The target is ThiS, a small bacterial sulfur-carrier protein involved in thiamine biosynthesis. Its site combines a helical patch, nearby strands and loops, and a glycine-rich tail.

Target sequence: MSALPVIQTGAEMKINVEFVGAISCGPHQKKQDFDVNDKASVRDFLETLHFDKAHLDFIQVVKNGTRCAHSDALKAGDRLELMLMVGGG

The starting design is a minibinder of 80 residues: DIPFEIKREGSNLSEKEFKFFKRIARKFFRKYYKEFKKKGAKKVDAYYSELDGKKFVLFTYRDKNGFPKLFPVEYTDLDQ

Folding the sequences together gives this model.
């Protein structure tokens, strides 16, 4: 007799995103909530947008008021500001 | 013809540097015009961008499906 492992499905969480300055928000609102997987990184989120993956390094992310790496994990209620890497960077 | 605008937003370039950037951006826009047209761009904007010590003309446009796209082109002081 064997017991099957309990398969846990991923949960979603909300983050608040603002497209700041020159960056195009595409079909989204300038400020909008997004549902993301509860284990998502910033990069995972960026890859859901309409930009080519090869060009994501030109998008700077400020998470909760602090510039963050794209490898950073997201948490429920995070506030992201997305902007083009214009000027020095 | 595709409208083209060179934006100063976000740049910390001097007036001299920005004049050079505008010249380069216009040259690259002409060079890649067929690519933008093939992609269905209705308007192209250009921004200065610097990444990993490299300088870029960062073109932005929407494609034929309305999706926002980036088109970075690296340049140096040797470009004319």
């Amino acid at each position: 007799m064997s017991a099957l492992p309990v398969i846990q499905t991923g949960a979603e969480m909300k983050i608040n995103v603002e497209f700041v300055g020159a960056i195009s928000c595409g079909p989204h609102q300038k400020k909008q909530d997004f549902d993301v997987n509860d284990k998502a990184s910033v990069r995972d989120f960026l890859e859901t947008l309409h930009f080519d993956k090869a060009h994501l390094d030109f998008i700077q992310v400020v998470k909760n008021g602090t510039r963050c790496a794209h490898s950073d994990a997201l948490k429920a209620g995070d506030r992201l500001e997305l902007m083009l890497m214009v000027g020095g960077g | 013809d595709i409208p083209f605008e060179i934006k100063r937003e976000g740049s910390n370039l001097s007036e001299k540097e920005f004049k050079f950037f505008k010249r380069i951006a216009r040259k690259f826009f002409r060079k890649y015009y067929k690519e933008f047209k093939k992609k269905g761009a209705k308007k192209v904007d250009a921004y200065y961008s610097e990444l990993d010590g490299k300088k870029f003309v960062l073109f932005t446009y929407r494609d034929k499906n309305g999706f926002p796209k980036l088109f970075p082109v690296e340049y140096t002081d040797l470009d004319q």

The binder presents a sheet to this site. Its S49, L51, F56, L58 and P72 gather around the target's F58, its L70 lies against the target's F51, H55 and L84, and one of its strands hydrogen-bonds to the backbone of M85 and G87 in the target's tail. However plausible they look, the structures and binding effects described here are computed, not measured. Each mutant is built on the baseline, the best design so far, and compared with it.

What does E9A+L58H do? The binder's E9, in a loop, only grazes the target's G21, A22 and V86, while L58 in its third strand rests against the target's F58 and L84.

Result: The mutant ranks worse and is set aside. H58 keeps both neighbours, but A9 has no lasting contact, and the binder's Y47 and Y48 lose contacts with the tail. A polar histidine may suit this greasy patch less than leucine does, though either swap could be responsible.

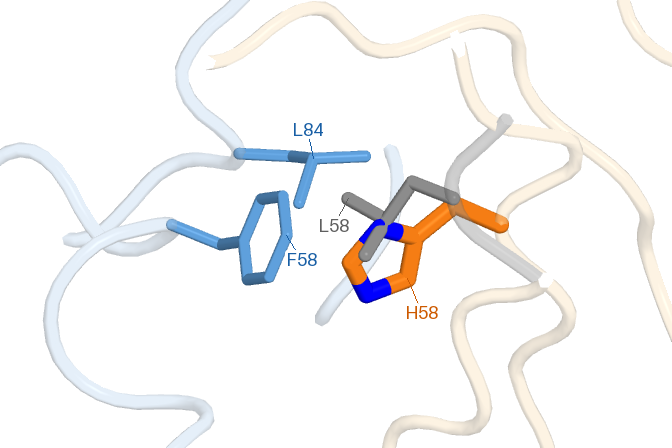
L58H beside the target's F58 and L84, with the old side chain in gray, the new one in orange and target residues in blue. Only one of the repeated predictions is pictured each time, with dashes for its possible hydrogen bonds; the text goes by what most predictions agree on, which may be fewer bonds.

How does Y48K+K69S fare? The binder's Y48, in the second strand, lies against the target's G87 and shares a backbone hydrogen bond with it. K69, in the binder's fourth strand, brushes the target's H50 and D52.

Result: It is predicted to bind worse. K48 retains the backbone bond but not the packing, and S69 makes no steady contact. Either lost contact could account for the drop.

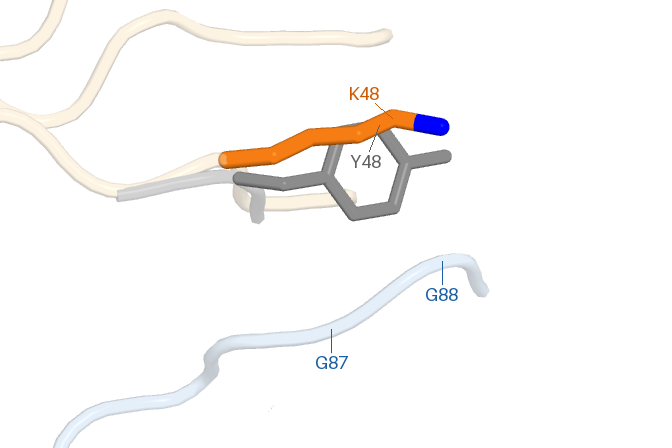
Y48K near the target's G87 and G88.

What about R62L alone? This arginine in the binder's third strand hydrogen-bonds to the target's S24 and leans on its G26.

Result: The mutant scores above the start and becomes the baseline. L62 only skims those two residues, and the binder's Y47 loses its packing with the target's L84. The contacts do not explain the gain, but evidently a modelled hydrogen bond can be dispensable.

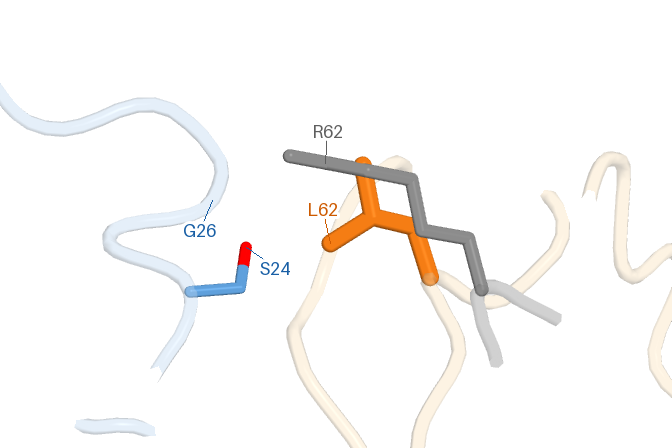
R62L with the target's S24 and G26.

What happens with two new aromatic rings, E50Y+L58F? The binder's E50, in the second strand, bonds backbone to backbone with the target's G87 and touches its G88. The binder's L58 meets the target's F58 and L84.

Result: This pair ranks far worse and is dropped. The binder can no longer be placed reliably on the target, so there are no new contacts to read. Crowding by one or both rings is a possible cause.

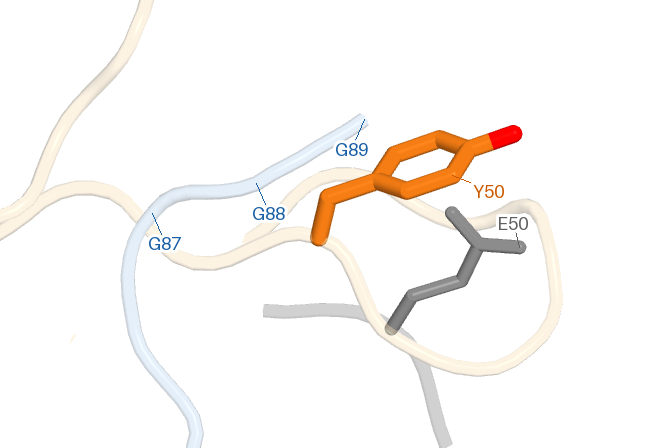
E50Y alongside the target's G87, G88 and G89.

Where does E50R+F56L land? It reverses the charge at the binder's E50, beside the tail, and shrinks its third-strand F56, which touches the target's F58.

Result: It scores below the baseline. R50 trades the G87 bond for contact with the target's G89, and the binder's G10 and N12 gain backbone bonds to the target's G88. L56 still reaches the target's F58, but the binder's S49 and L58 lose the target's F58 and L84, respectively. The new bonds may not make up for looser central packing.

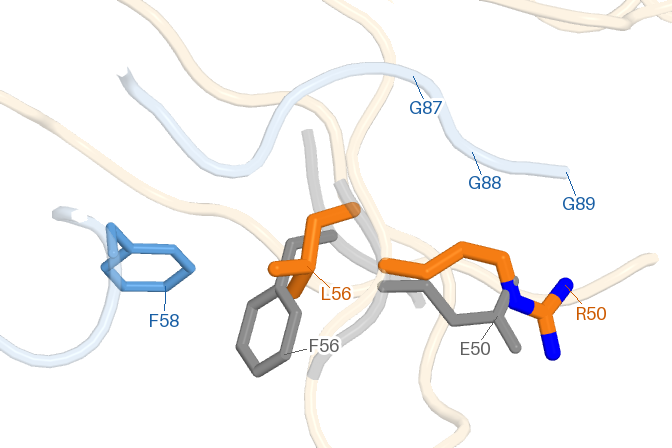
E50R+F56L with the target's F58 and G87 to G89.

What follows from D52K+T60V? The binder's D52 sits in a loop without a steady partner, and its third-strand T60 lightly touches the target's L84.

Result: The mutant is predicted to bind better, and both swaps are kept. K52 forms a salt bridge with the target's D57, while V60 grazes the target's A22 and L84. The binder's P68 shifts from the target's S24, G26 and F51 to its I23. Charge pairing and a less polar surface near L84 are both reasonable explanations.

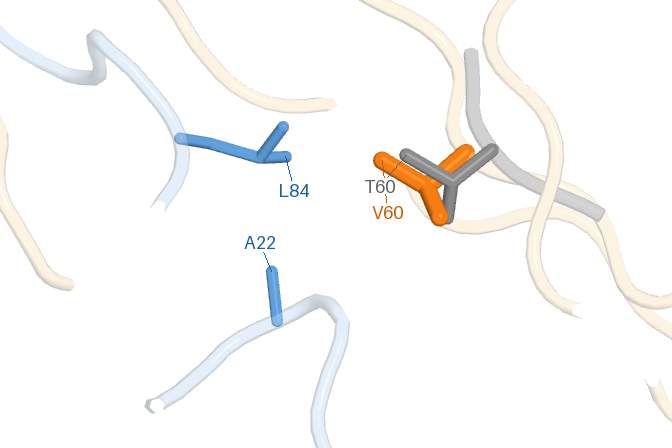
T60V next to the target's A22 and L84.

How does E50N+F67Y compare? The binder's E50 has its backbone bond to the target's G87, and its fourth-strand F67 lies against the target's P27 and H50.

Result: It ranks better and becomes the baseline. Y67 keeps the same partners, whereas N50 only brushes the target's M85 and G87. Tyrosine preserves the ring and adds a hydroxyl that may suit a partly exposed position, but no new bond explains the gain.

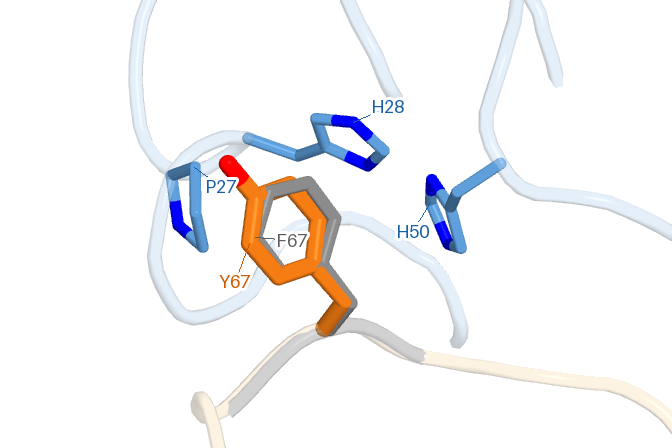
F67Y with the target's P27, H28 and H50.

What is the effect of Y67A+P72D? Both sit in the binder's fourth strand, Y67 against the target's P27 and H50, and P72 against the target's H55 and F58.

Result: The mutant scores far below the baseline. A67 keeps its neighbours with much less side chain, and D72 hydrogen-bonds to H55 while still touching F58. The binder's K52 loses its salt bridge, and its P68 loses the target's H28. Removing a ring and placing a charge against a hydrophobic residue could each be costly.

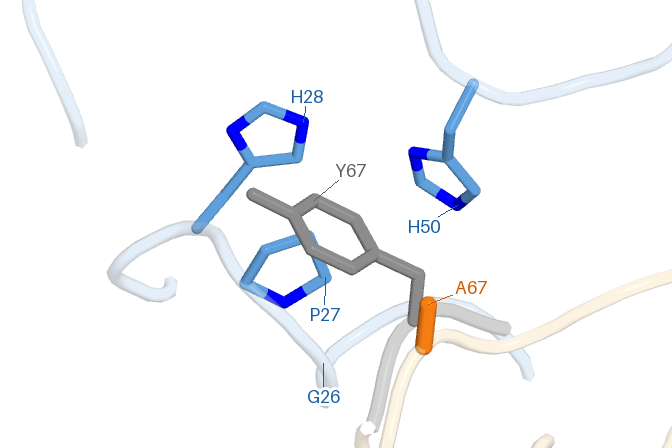
Y67A among the target's G26, P27, H28 and H50.

What does L51Y bring? This leucine in the binder's second strand rests on the target's D57 and F58.

Result: The swap is predicted to be harmful. Y51 keeps both contacts, hydrogen-bonds to D57 and reaches the target's M85. However, the binder's K52 loses its salt bridge and its S49 leaves the target's F58, suggesting that leucine fits better among these neighbours.

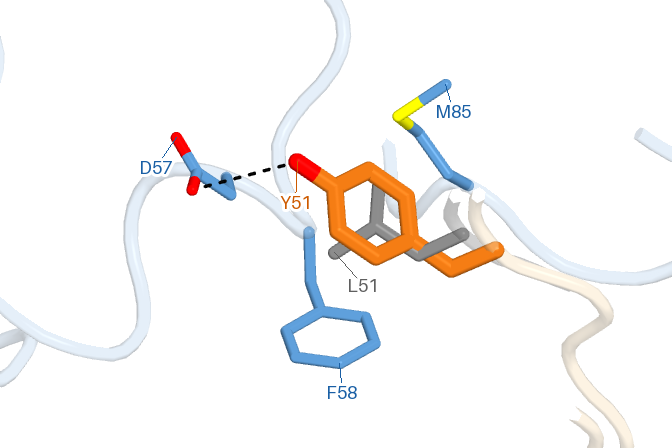
L51Y with the target's D57, F58 and M85.

How do the conservative swaps N12S+L70I turn out? The binder's loop residue N12 grazes the target's G88. Its fourth-strand L70 nestles against the target's F51, H55 and L84, with a hydrogen bond from its backbone to H55.

Result: The mutant is predicted to bind far worse. S12 still grazes G88. I70 keeps the hydrogen bond but packs against the target's I59 in place of H55, and the binder's S49 loses the target's F58. Isoleucine branches closer to the backbone and may fit this pocket poorly, although it is not tested alone.

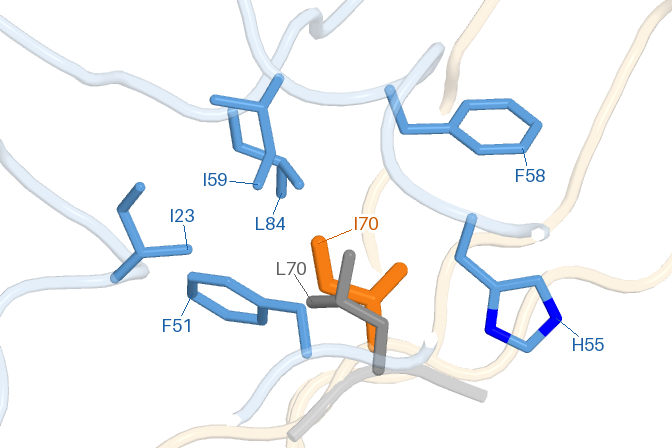
L70I amid the target's I23, F51, H55, F58, I59 and L84.

What if G10N gives a binder loop glycine a side chain? G10 makes only glancing contact with the target's V86, G87 and G88.

Result: The swap is predicted to be harmless, ranking about level, and is not adopted. N10 settles against V86, so there seems to be room here, with little reward for filling it this way.

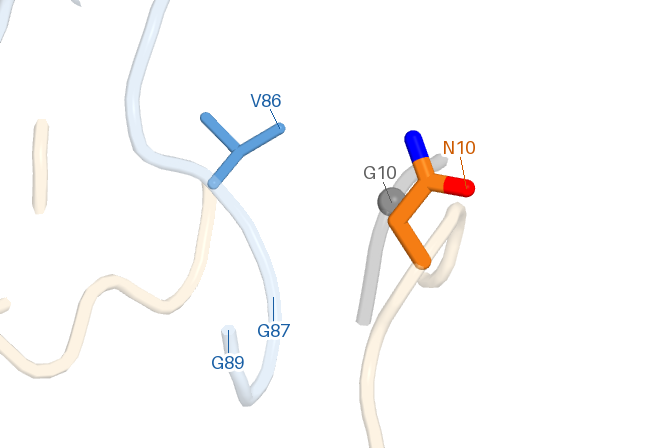
G10N near the target's V86, G87 and G89.

What does a positive charge do in L51R? The binder's L51 lies against the target's acidic D57 and aromatic F58.

Result: The mutant scores below the baseline. R51 hydrogen-bonds to the backbone of D57 and touches the target's F58 and M85, but it also comes close to the target's R67, and the binder's K52 loses its salt bridge. Repulsion between the arginines and the lost charge pair may both contribute.

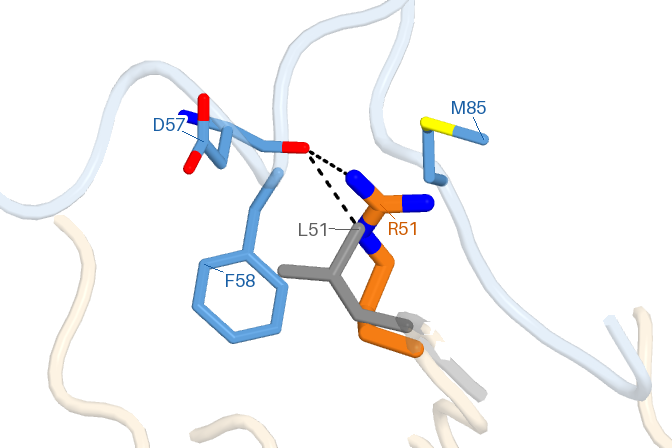
L51R with the target's D57, F58 and M85.

And G10T+V60I? This changes the binder's G10, which skims the target's tail, and enlarges its V60, which lightly touches the target's A22 and L84.

Result: The pair ranks worse. T10 has no stable contact, while I60 packs more fully against L84. Since position 10 tolerates asparagine, the extra bulk at 60 is a suspect, but threonine could also strain the loop.

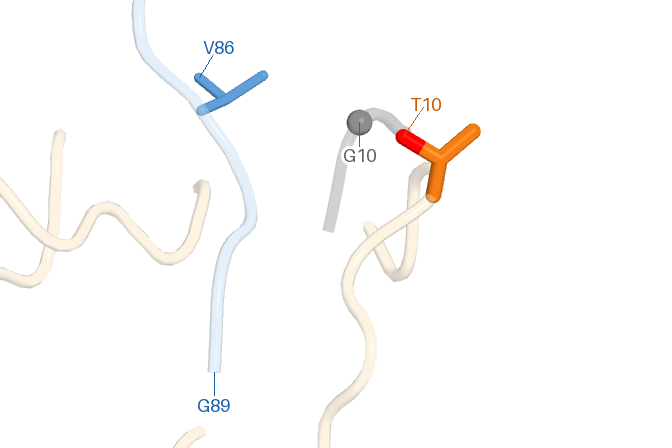
G10T near the target's V86 and G89.

Where does N12S+N50E stand? The binder's N12 grazes the target's G88, and its N50, here returned to the starting glutamate, brushes the target's M85 and G87.

Result: It scores about the same as the baseline, which stays in place. Both new residues make only light contact with the tail. This tolerance suggests, without proving it, that L70I drives the loss in N12S+L70I and F67Y the gain in E50N+F67Y.

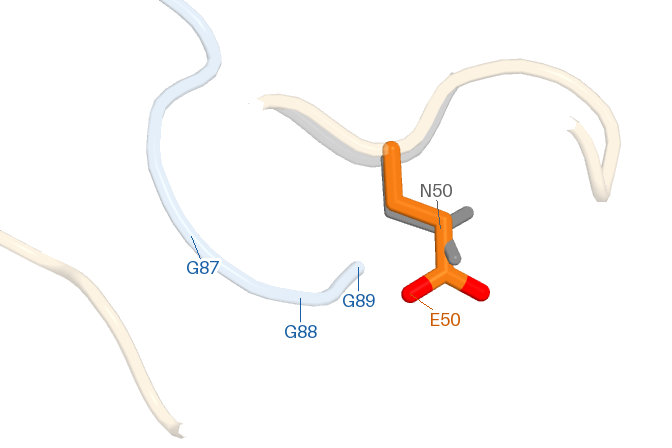
N50E alongside the target's G87, G88 and G89.

How does F56M fare? The ring of the binder's F56 rests against that of the target's F58.

Result: The mutant is predicted to bind worse. M56 still touches the target's F58, and the binder's L70 gains that contact while its S49 loses it. The mutant carrying F56L also loses the S49 contact and ranks lower, so a rigid ring may organize this cluster better than an aliphatic chain.

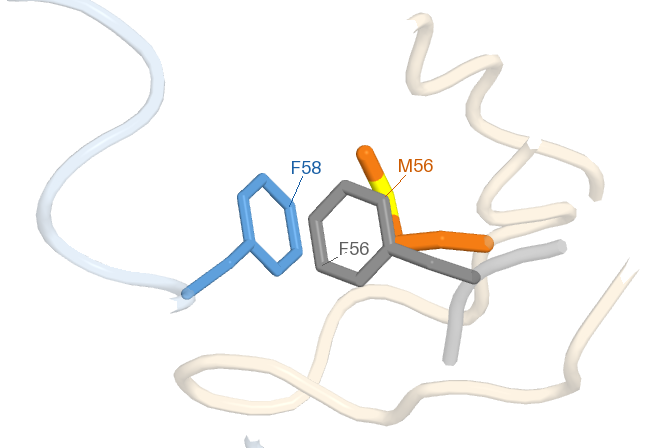
F56M beside the target's F58.

What comes of L51K? It puts a lysine where the binder's L51 meets the target's D57 and F58.

Result: The swap is predicted to be harmful. K51 keeps both neighbours and forms a salt bridge with D57, but the binder's K52 loses its own. The design seems merely to move a charge pair while giving up a hydrophobic side chain beside F58.

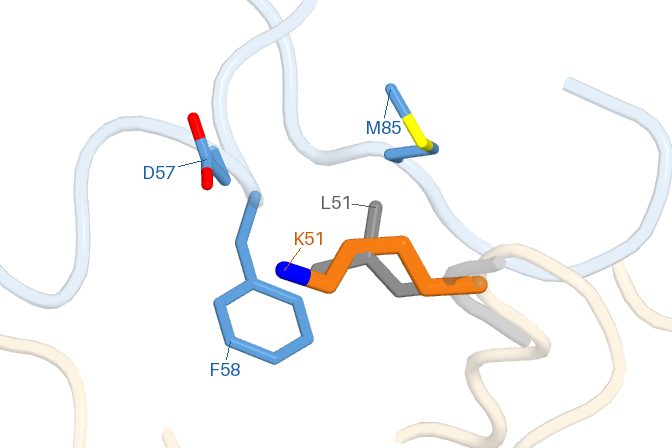
L51K with the target's D57, F58 and M85.

What about L51P? Proline replaces the same second-strand leucine, which leans on the target's D57 and F58.

Result: It ranks worse. P51 retains contact with F58 but not D57. Proline has a shorter reach and lacks a backbone amide hydrogen, so it may both cover less of the target and disturb the strand.

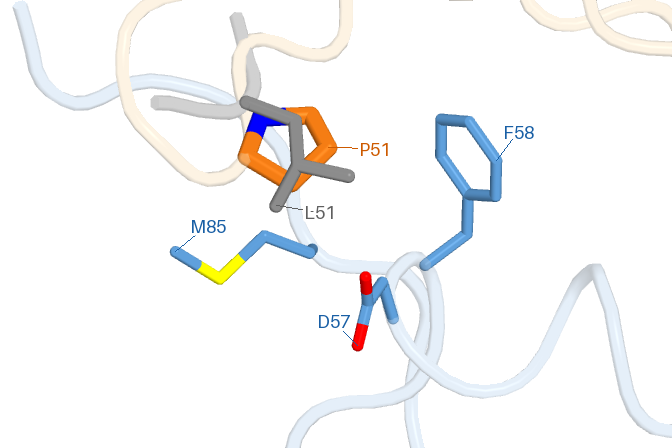
L51P with the target's D57, F58 and M85.

The best design overall carries E50N+D52K+T60V+R62L+F67Y. It ranks far better than the start, and its interface is predicted with confidence.

Final sequence: DIPFEIKREGSNLSEKEFKFFKRIARKFFRKYYKEFKKKGAKKVDAYYSNLKGKKFVLFVYLDKNGYPKLFPVEYTDLDQ

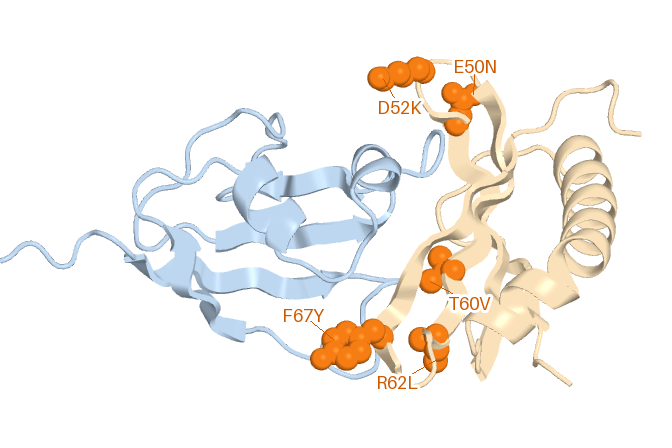
The whole final complex, with the target in pale blue, the binder in pale orange and the side chains that differ from the start as orange spheres.

Against this target, the predictions favor a closely fitted hydrophobic face over the target's F58, L84, F51 and H55. On the binder, that means leucines at 51, 58 and 70, phenylalanine at 56 and proline at 72, with S49 touching the target's F58 and bonding to the backbone of its M85. Single swaps support the choices at 51 and 56, while those at 58, 70 and 72 rest on paired swaps.

Around that core, the favored binder has a lysine at 52 to pair with the target's D57, valine at 60, leucine rather than arginine at 62, and tyrosines at 48, against the target's G87, and at 67, against its P27 and H50. Binder positions 10, 12 and 50, near the tail, tolerate some polar replacements. The predictions argue against putting charge, extra bulk or different branching into the core, even when doing so adds a hydrogen bond or salt bridge.